The target is the NTR domain of mouse metalloproteinase inhibitor 1.

Target sequence: CSCAPPHPQTAFCNSDLVIRAKFMGSPEINETTLYQRYKIKMTKMLKGFKAVGNAADIRYAYTPVMESLCGYAHKSQNRSEEFLITGRLRNGNLHISACSFLVPWRTLSPAQQRAFSKTYSAGC

Starting minibinder sequence: HKLSLKELFEKYADKEEVEMAMKGAELLVKYLGDKIKDSEFGVEDLKESIYGLNVSKEERAQMSAVWNIMVRMSDEDEEQALENLKKAAQ

Folding the sequences together gives this model.
């Protein structure tokens, strides 16, 4: 998988969903579709309210199993850590990849945290 | 600066959604008050608690409106809204 590092503003604008969420364990693999899904616990929805209708329906982050198809491999075992997650909606499901802007929330500067919470939406 | 739960909802939602969420807040206190007053109960517990209840679709929708508004709030406003819910559960 080869992709350029995403610019935060561009990632926000191109994503259907931008959320803060915790990863709740190892992914569930579907060997028939070659997709896997990570159970997530959303703590904030920063973009996507109109697209989902009910934020409670977003319970998983889907990604390809294969790294060659840009599947996201979550490395952390810390279930309490919040991540800033960007992704697309497909059939009502959140899809992410290794190319998605996806970082621990606490690694963002205060300016970037404010931007994801407020200012980036104005620049789309 | 302290705002009421209704005022907090009004910052983030229209009149119809606020009305739904205010009814939802009453139901949260009624059905989940014992859990909500626990000092360790947080907003992330609210969604799971609502979907674990055996209630009508209408009641679940009203309670879910509370969570849907709260996920839009700033961290500071969310903490205040949770504090208001905990006080109502006392």

Nothing here has been measured: all structures and all effects on binding are a model's predictions.

The first mutant pairs Val71Phe in binder helix 4 with Asp75Trp in helix 5, and the change seems to hurt predicted binding. Both mutations introduce large aromatic side chains. Neither the starting design nor the mutant can be placed reliably on the target, so contacts cannot explain the result. The start remains the baseline, the best design so far, from which each new mutant is made.

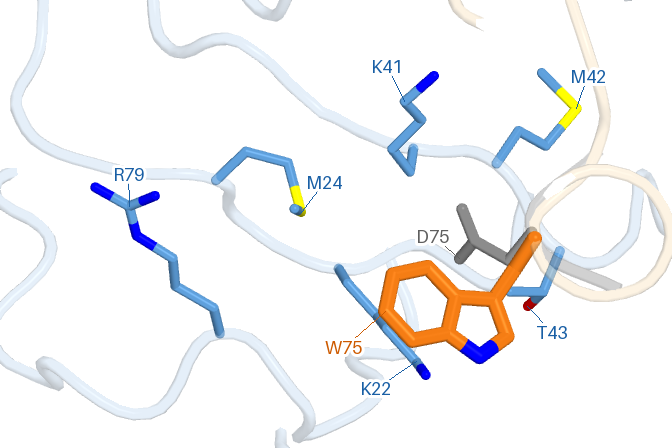
Asp75Trp, with the old binder laid onto the new pose, showing the old side chain in gray, the new one in orange and target residues, including Lys22, Lys41 and Thr43, in blue. In every panel, a dashed line is a polar contact in that particular model; the discussion ignores those that don't recur across predictions.

With Tyr51Asp and Trp67Phe, the binder is predicted to bind more tightly. A definite pose now emerges: Asp51 in helix 3 forms a salt bridge with target Arg59, and Phe67 in helix 4 rests against target Ala55 and Ala56. A carboxylate complements arginine, and the smaller ring may fit the alanines better, but the two contributions cannot be separated here. Both mutations enter the baseline.

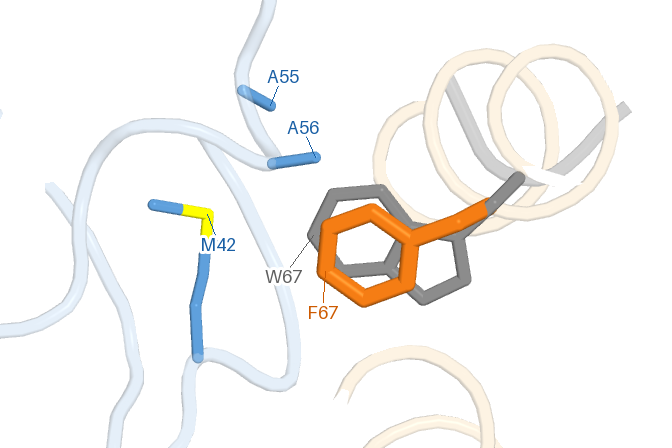
Trp67Phe beside target Met42, Ala55 and Ala56.

With Asp51Gln and Asp75Trp, modelled binding comes out far weaker than for the baseline. Asp51 had paired with target Arg59, and Asp75 with target Arg20 and Lys44. With both acids replaced, the binder no longer has a reliable pose, which suggests that these charge pairs help to position it. Neither mutation is kept.

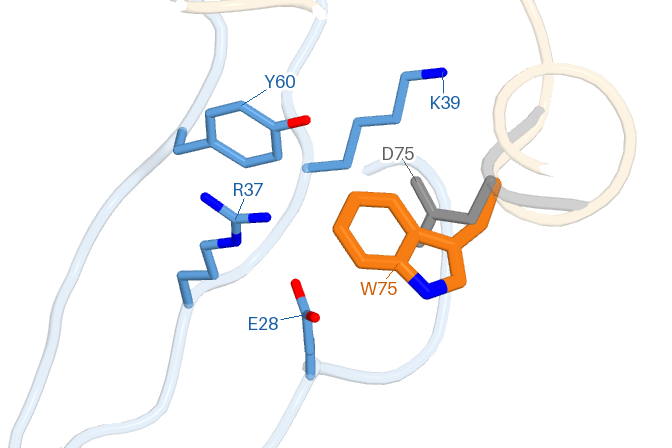
Asp75Trp, with the old binder laid onto the new pose and target Glu28, Arg37, Lys39 and Tyr60 drawn.

The Glu78Gln mutant is predicted to bind the target far better. In helix 5, Glu78 formed a salt bridge with target Lys44. Gln78 lies against that lysine, hydrogen-bonds to it, and also bonds to the backbone of target Thr43. Elsewhere, binder Asn68 gains contact with target Asn54. An amide can donate hydrogen bonds as well as accept them, which may be worth more here than a charge. Gln78 joins the baseline.

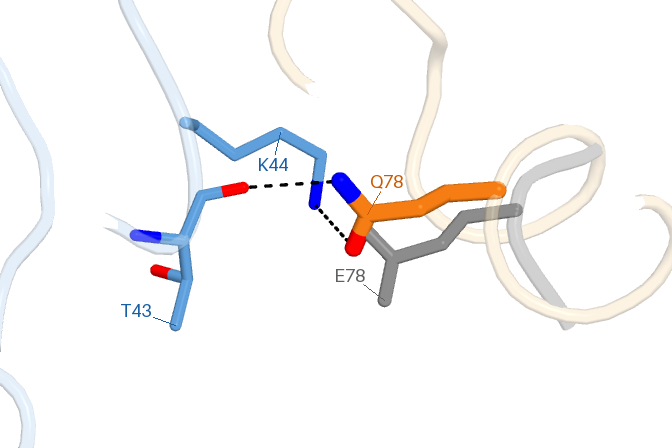
Glu78Gln with target Thr43 and Lys44.

Combining Asp45Gln with Gln78Tyr seems to hurt predicted binding badly. Asp45 in helix 3 had a salt bridge to target Lys41, whereas Gln45 finds no lasting partner. Tyr78 only grazes target Lys44 and makes neither of the glutamine's hydrogen bonds. Binder Glu48 also loses its salt bridge to target Lys39. Either mutation could account for much of the decline, and both are dropped.

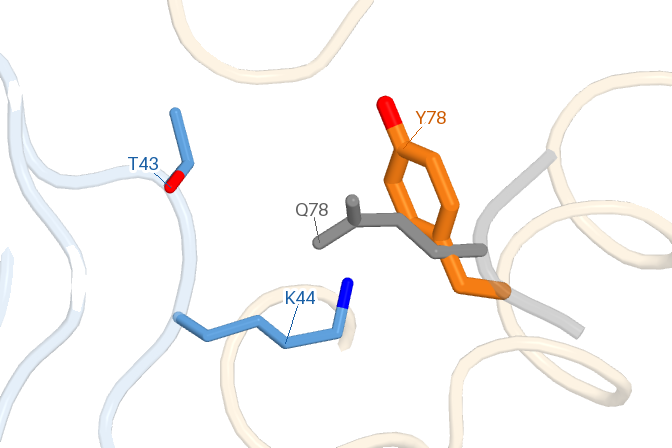
Gln78Tyr with target Thr43 and Lys44.

With Asp51Gln alone, the binder is expected to hold the target less tightly. The salt bridge to target Arg59 gives way to glancing contact with that arginine and target Ala56. Glutamine is still polar, so the missing negative charge is the likely cause, and a few contacts gained elsewhere do not appear to make up for it. The baseline keeps Asp51.

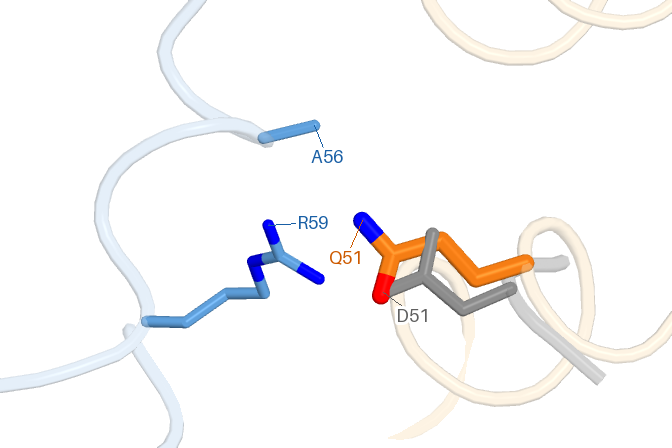
Asp51Gln near target Ala56 and Arg59.

With Glu48Asp and Phe67Tyr, computed binding is weaker than for the baseline. In helix 3, Asp48 keeps the salt bridges to target Lys39 and Lys41 and adds one to target Arg59. Tyr67 still sits on target Ala55 and Ala56 and adds a hydrogen bond to the backbone of target Met42, while binder Asn68 loses contact with target Asn54. More polar contacts need not mean a better design, since polar groups must shed water to make them. The baseline is unchanged.

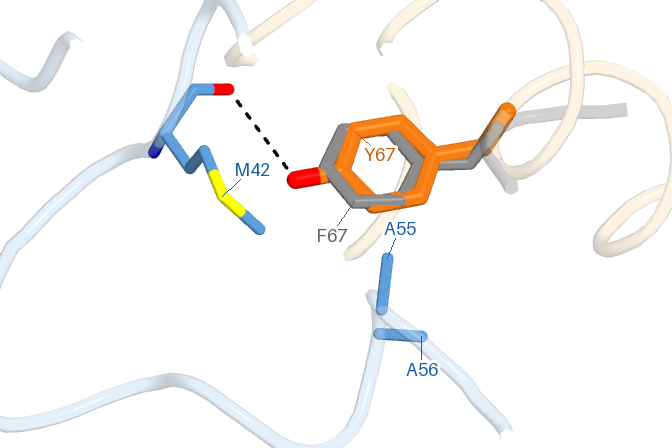
Phe67Tyr beside target Met42, Ala55 and Ala56.

The mutant carrying Met20Ala and Phe67Tyr also binds worse in the model. Position 20, in helix 2, has no stable contact with the target before or after. Tyr67 again bonds to the backbone of target Met42, now resting on that residue and target Ala56, and binder Asn68 again parts from target Asn54. The repetition suggests that the hydroxyl disturbs the local fit, although Met20Ala could affect the binder's own packing. Neither mutation is carried forward.

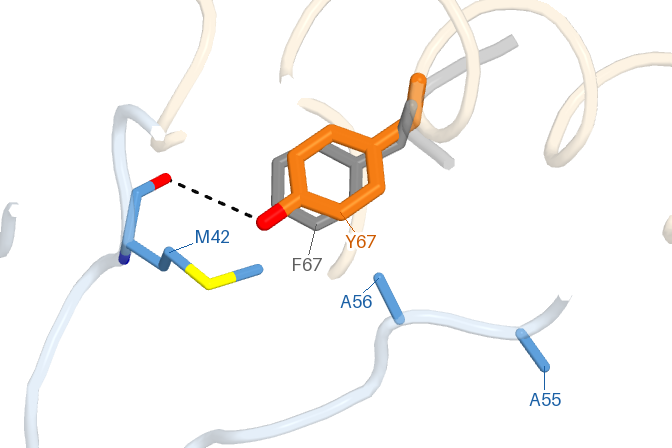
Phe67Tyr, here made with Met20Ala, beside target Met42, Ala55 and Ala56.

On its own, the Glu48Asp change seems to do almost nothing to predicted binding. The shorter acid again bridges target Lys39, Lys41 and Arg59, where glutamate bridged only the lysines, so the extra partner brings no evident benefit. This also points to Phe67Tyr as the likelier liability when the two were combined. Glu48 stays.

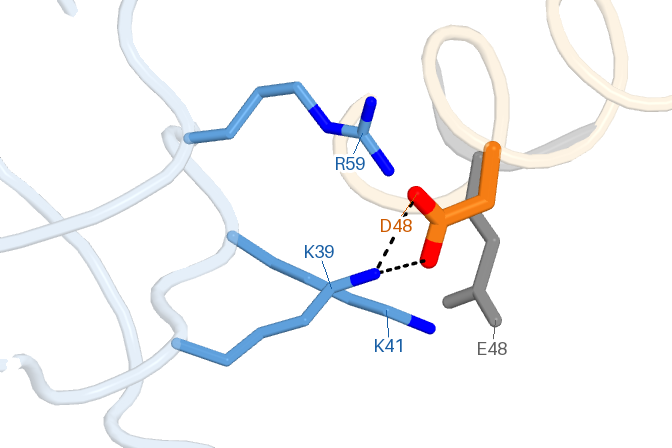
Glu48Asp among target Lys39, Lys41 and Arg59.

With Asn68Leu, the modelled binder holds the target far less tightly. Asn68 in helix 4 lay against target Asn54 and hydrogen-bonded to the backbone of target Ala55. Leucine is similar in size, but its side chain cannot make that bond, and it merely brushes target Asn54 and Ala56. Binder Phe67 also loses contact with target Ala55, so the amide probably helps to seat this part of the helix. Asn68 is retained.

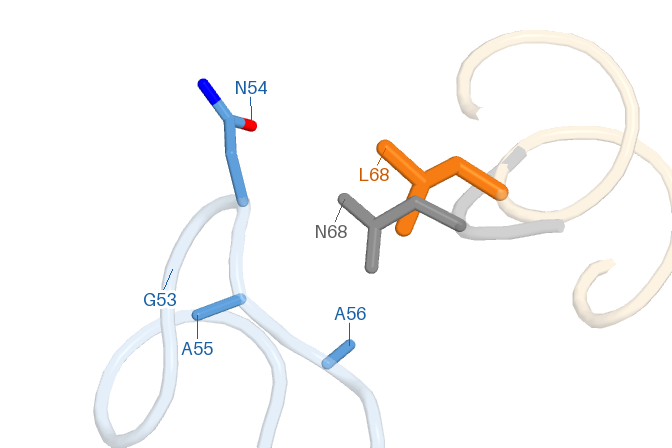
Asn68Leu alongside target Gly53, Asn54, Ala55 and Ala56.

With Ser4Thr and Ile36Leu, predicted binding comes out about equal to the baseline. Position 4 is in a loop and position 36 in helix 2, and neither makes lasting contact with the target in either form. Little effect is expected from conservative mutations outside the interface. These are not adopted.

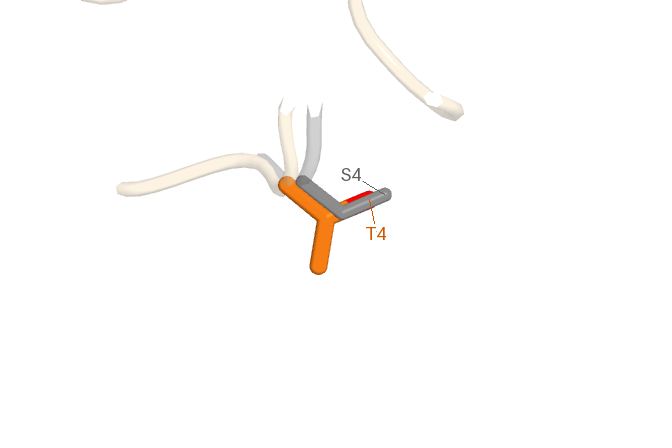
Ser4Thr, with no target residue close enough to be drawn.

The mutant with Lys47Gln and Asp51Glu, both in helix 3, is predicted to bind better. Lys47 touched target Ala56 but held a positive charge close to target Arg59. Gln47 keeps the contact, removes the charge and hydrogen-bonds to the backbone of target Ala56 and Ile58. The longer Glu51 preserves the salt bridge to target Arg59 and also lies against it. Relief of repulsion and closer packing may both contribute, and the two mutations enter the baseline together.

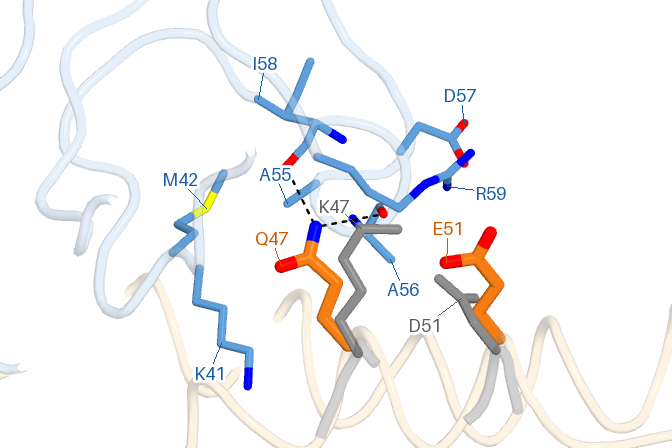
Lys47Gln and Asp51Glu with target residues including Ala56, Ile58 and Arg59.

The Val71Thr change seems to hurt computed binding. Val71 in helix 4 nestles against target Met42, Lys44 and Met45, and its backbone hydrogen-bonds to that of Met45. Threonine keeps this bond but loses the packing on target Met45, and binder Gln78 loses its hydrogen bond to target Lys44. Since the two side chains have nearly the same shape, the likely problem is a hydroxyl in a nonpolar patch. Val71 stays.

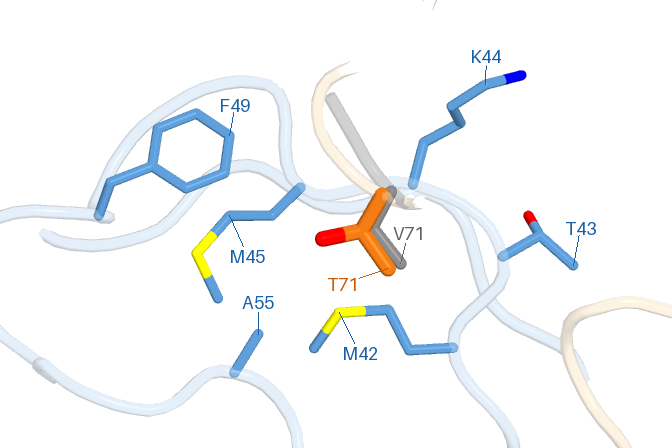
Val71Thr with target residues including Met42, Lys44 and Met45.

With Asp75Leu, the binder is predicted to bind much less tightly. Asp75 in helix 5 bridged target Arg20 and Lys44, while leucine makes no stable contact with the target. Binder Phe67 and Val71 also lose their hold on target Met42. This single mutation supports the view that the acid anchors helix 5 to a basic patch, and the baseline keeps Asp75.

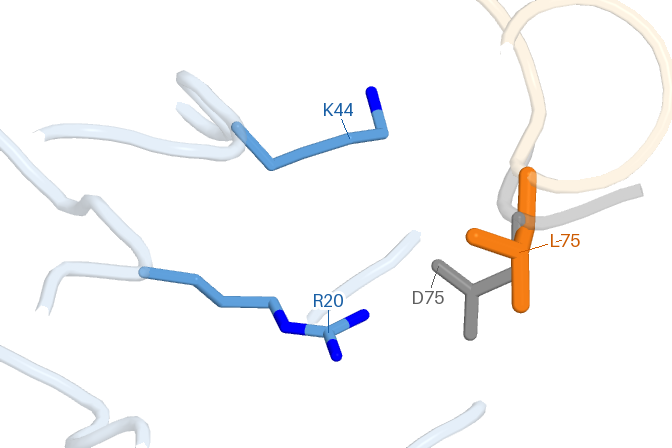
Asp75Leu with target Arg20 and Lys44.

The Gln47Val mutant binds the target better in the model. Valine gives up the hydrogen bonds to the backbone of target Ala56 and Ile58 and sits against target Ala56 and Arg59, while binder Glu51 stops packing against that arginine but keeps its salt bridge. The glutamine's bonds may have done little more than repay the cost of removing water, whereas a compact nonpolar group is easy to bury. Val47 is carried forward.

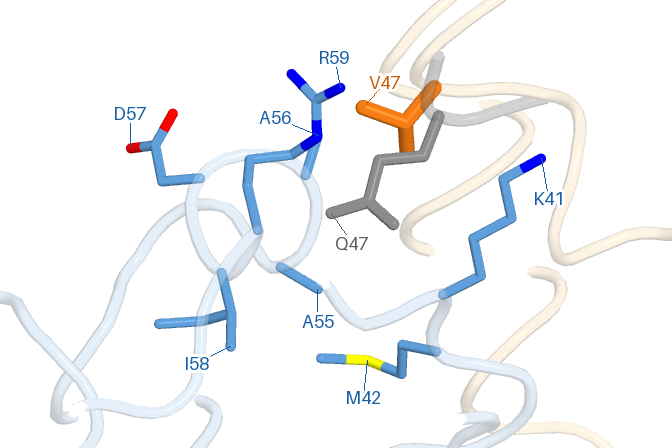
Gln47Val with target residues including Ala56, Ile58 and Arg59.

This mutant is the best design overall, with a confidently modelled interface and far better predicted binding than the start. It differs from the start by Lys47Val, Tyr51Glu, Trp67Phe and Glu78Gln.

Final sequence: HKLSLKELFEKYADKEEVEMAMKGAELLVKYLGDKIKDSEFGVEDLVESIEGLNVSKEERAQMSAVFNIMVRMSDEDQEQALENLKKAAQ

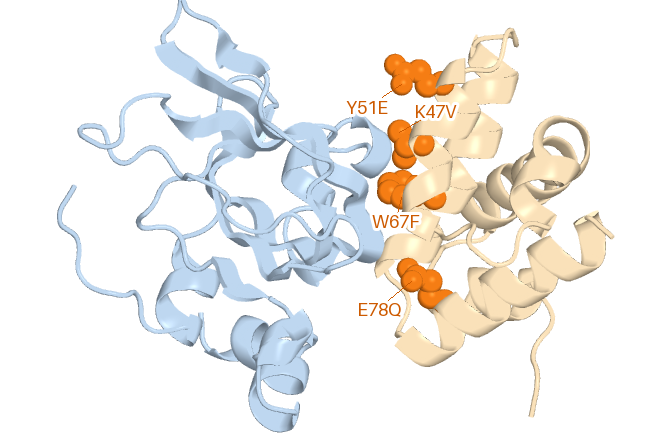
The whole final complex, with the target in pale blue, the binder in pale orange and the side chains that differ from the start as orange spheres.

The predictions favor a binder that meets this target's basic surface with well-placed acids. In helix 3, Glu44 pairs with target Lys22, Asp45 with target Lys41, Glu48 with target Lys39 and Lys41, and Glu51 with target Arg59. In helix 5, Asp75 pairs with target Arg20 and Lys44. Single mutations support the need for an acid at 51 and especially at 75, and either acid serves at 48. Position 45 is changed only in a double mutant, and the role of 44 rests on its contacts alone.

Between these charges, the predictions favor nonpolar side chains: valine at 47 against target Ala56 and Arg59, phenylalanine at 67 against target Met42, Ala55 and Ala56, and valine at 71 against target Met42 and Met45. Binder Arg72, never varied, adds contact with target Phe49. Amides that reach the target's backbone are strongly preferred at two positions, with Asn68 bonding to target Ala55 and Gln78 to target Thr43.

The predictions argue against removing the acids at 51 or 75, and against leucine at 68, threonine at 71 and glutamate at 78, even though that glutamate forms a salt bridge. Tyrosine at 67 or 78, tryptophan at 67 and a positive charge at 47 beside target Arg59 also look best avoided, although that evidence comes from paired mutations.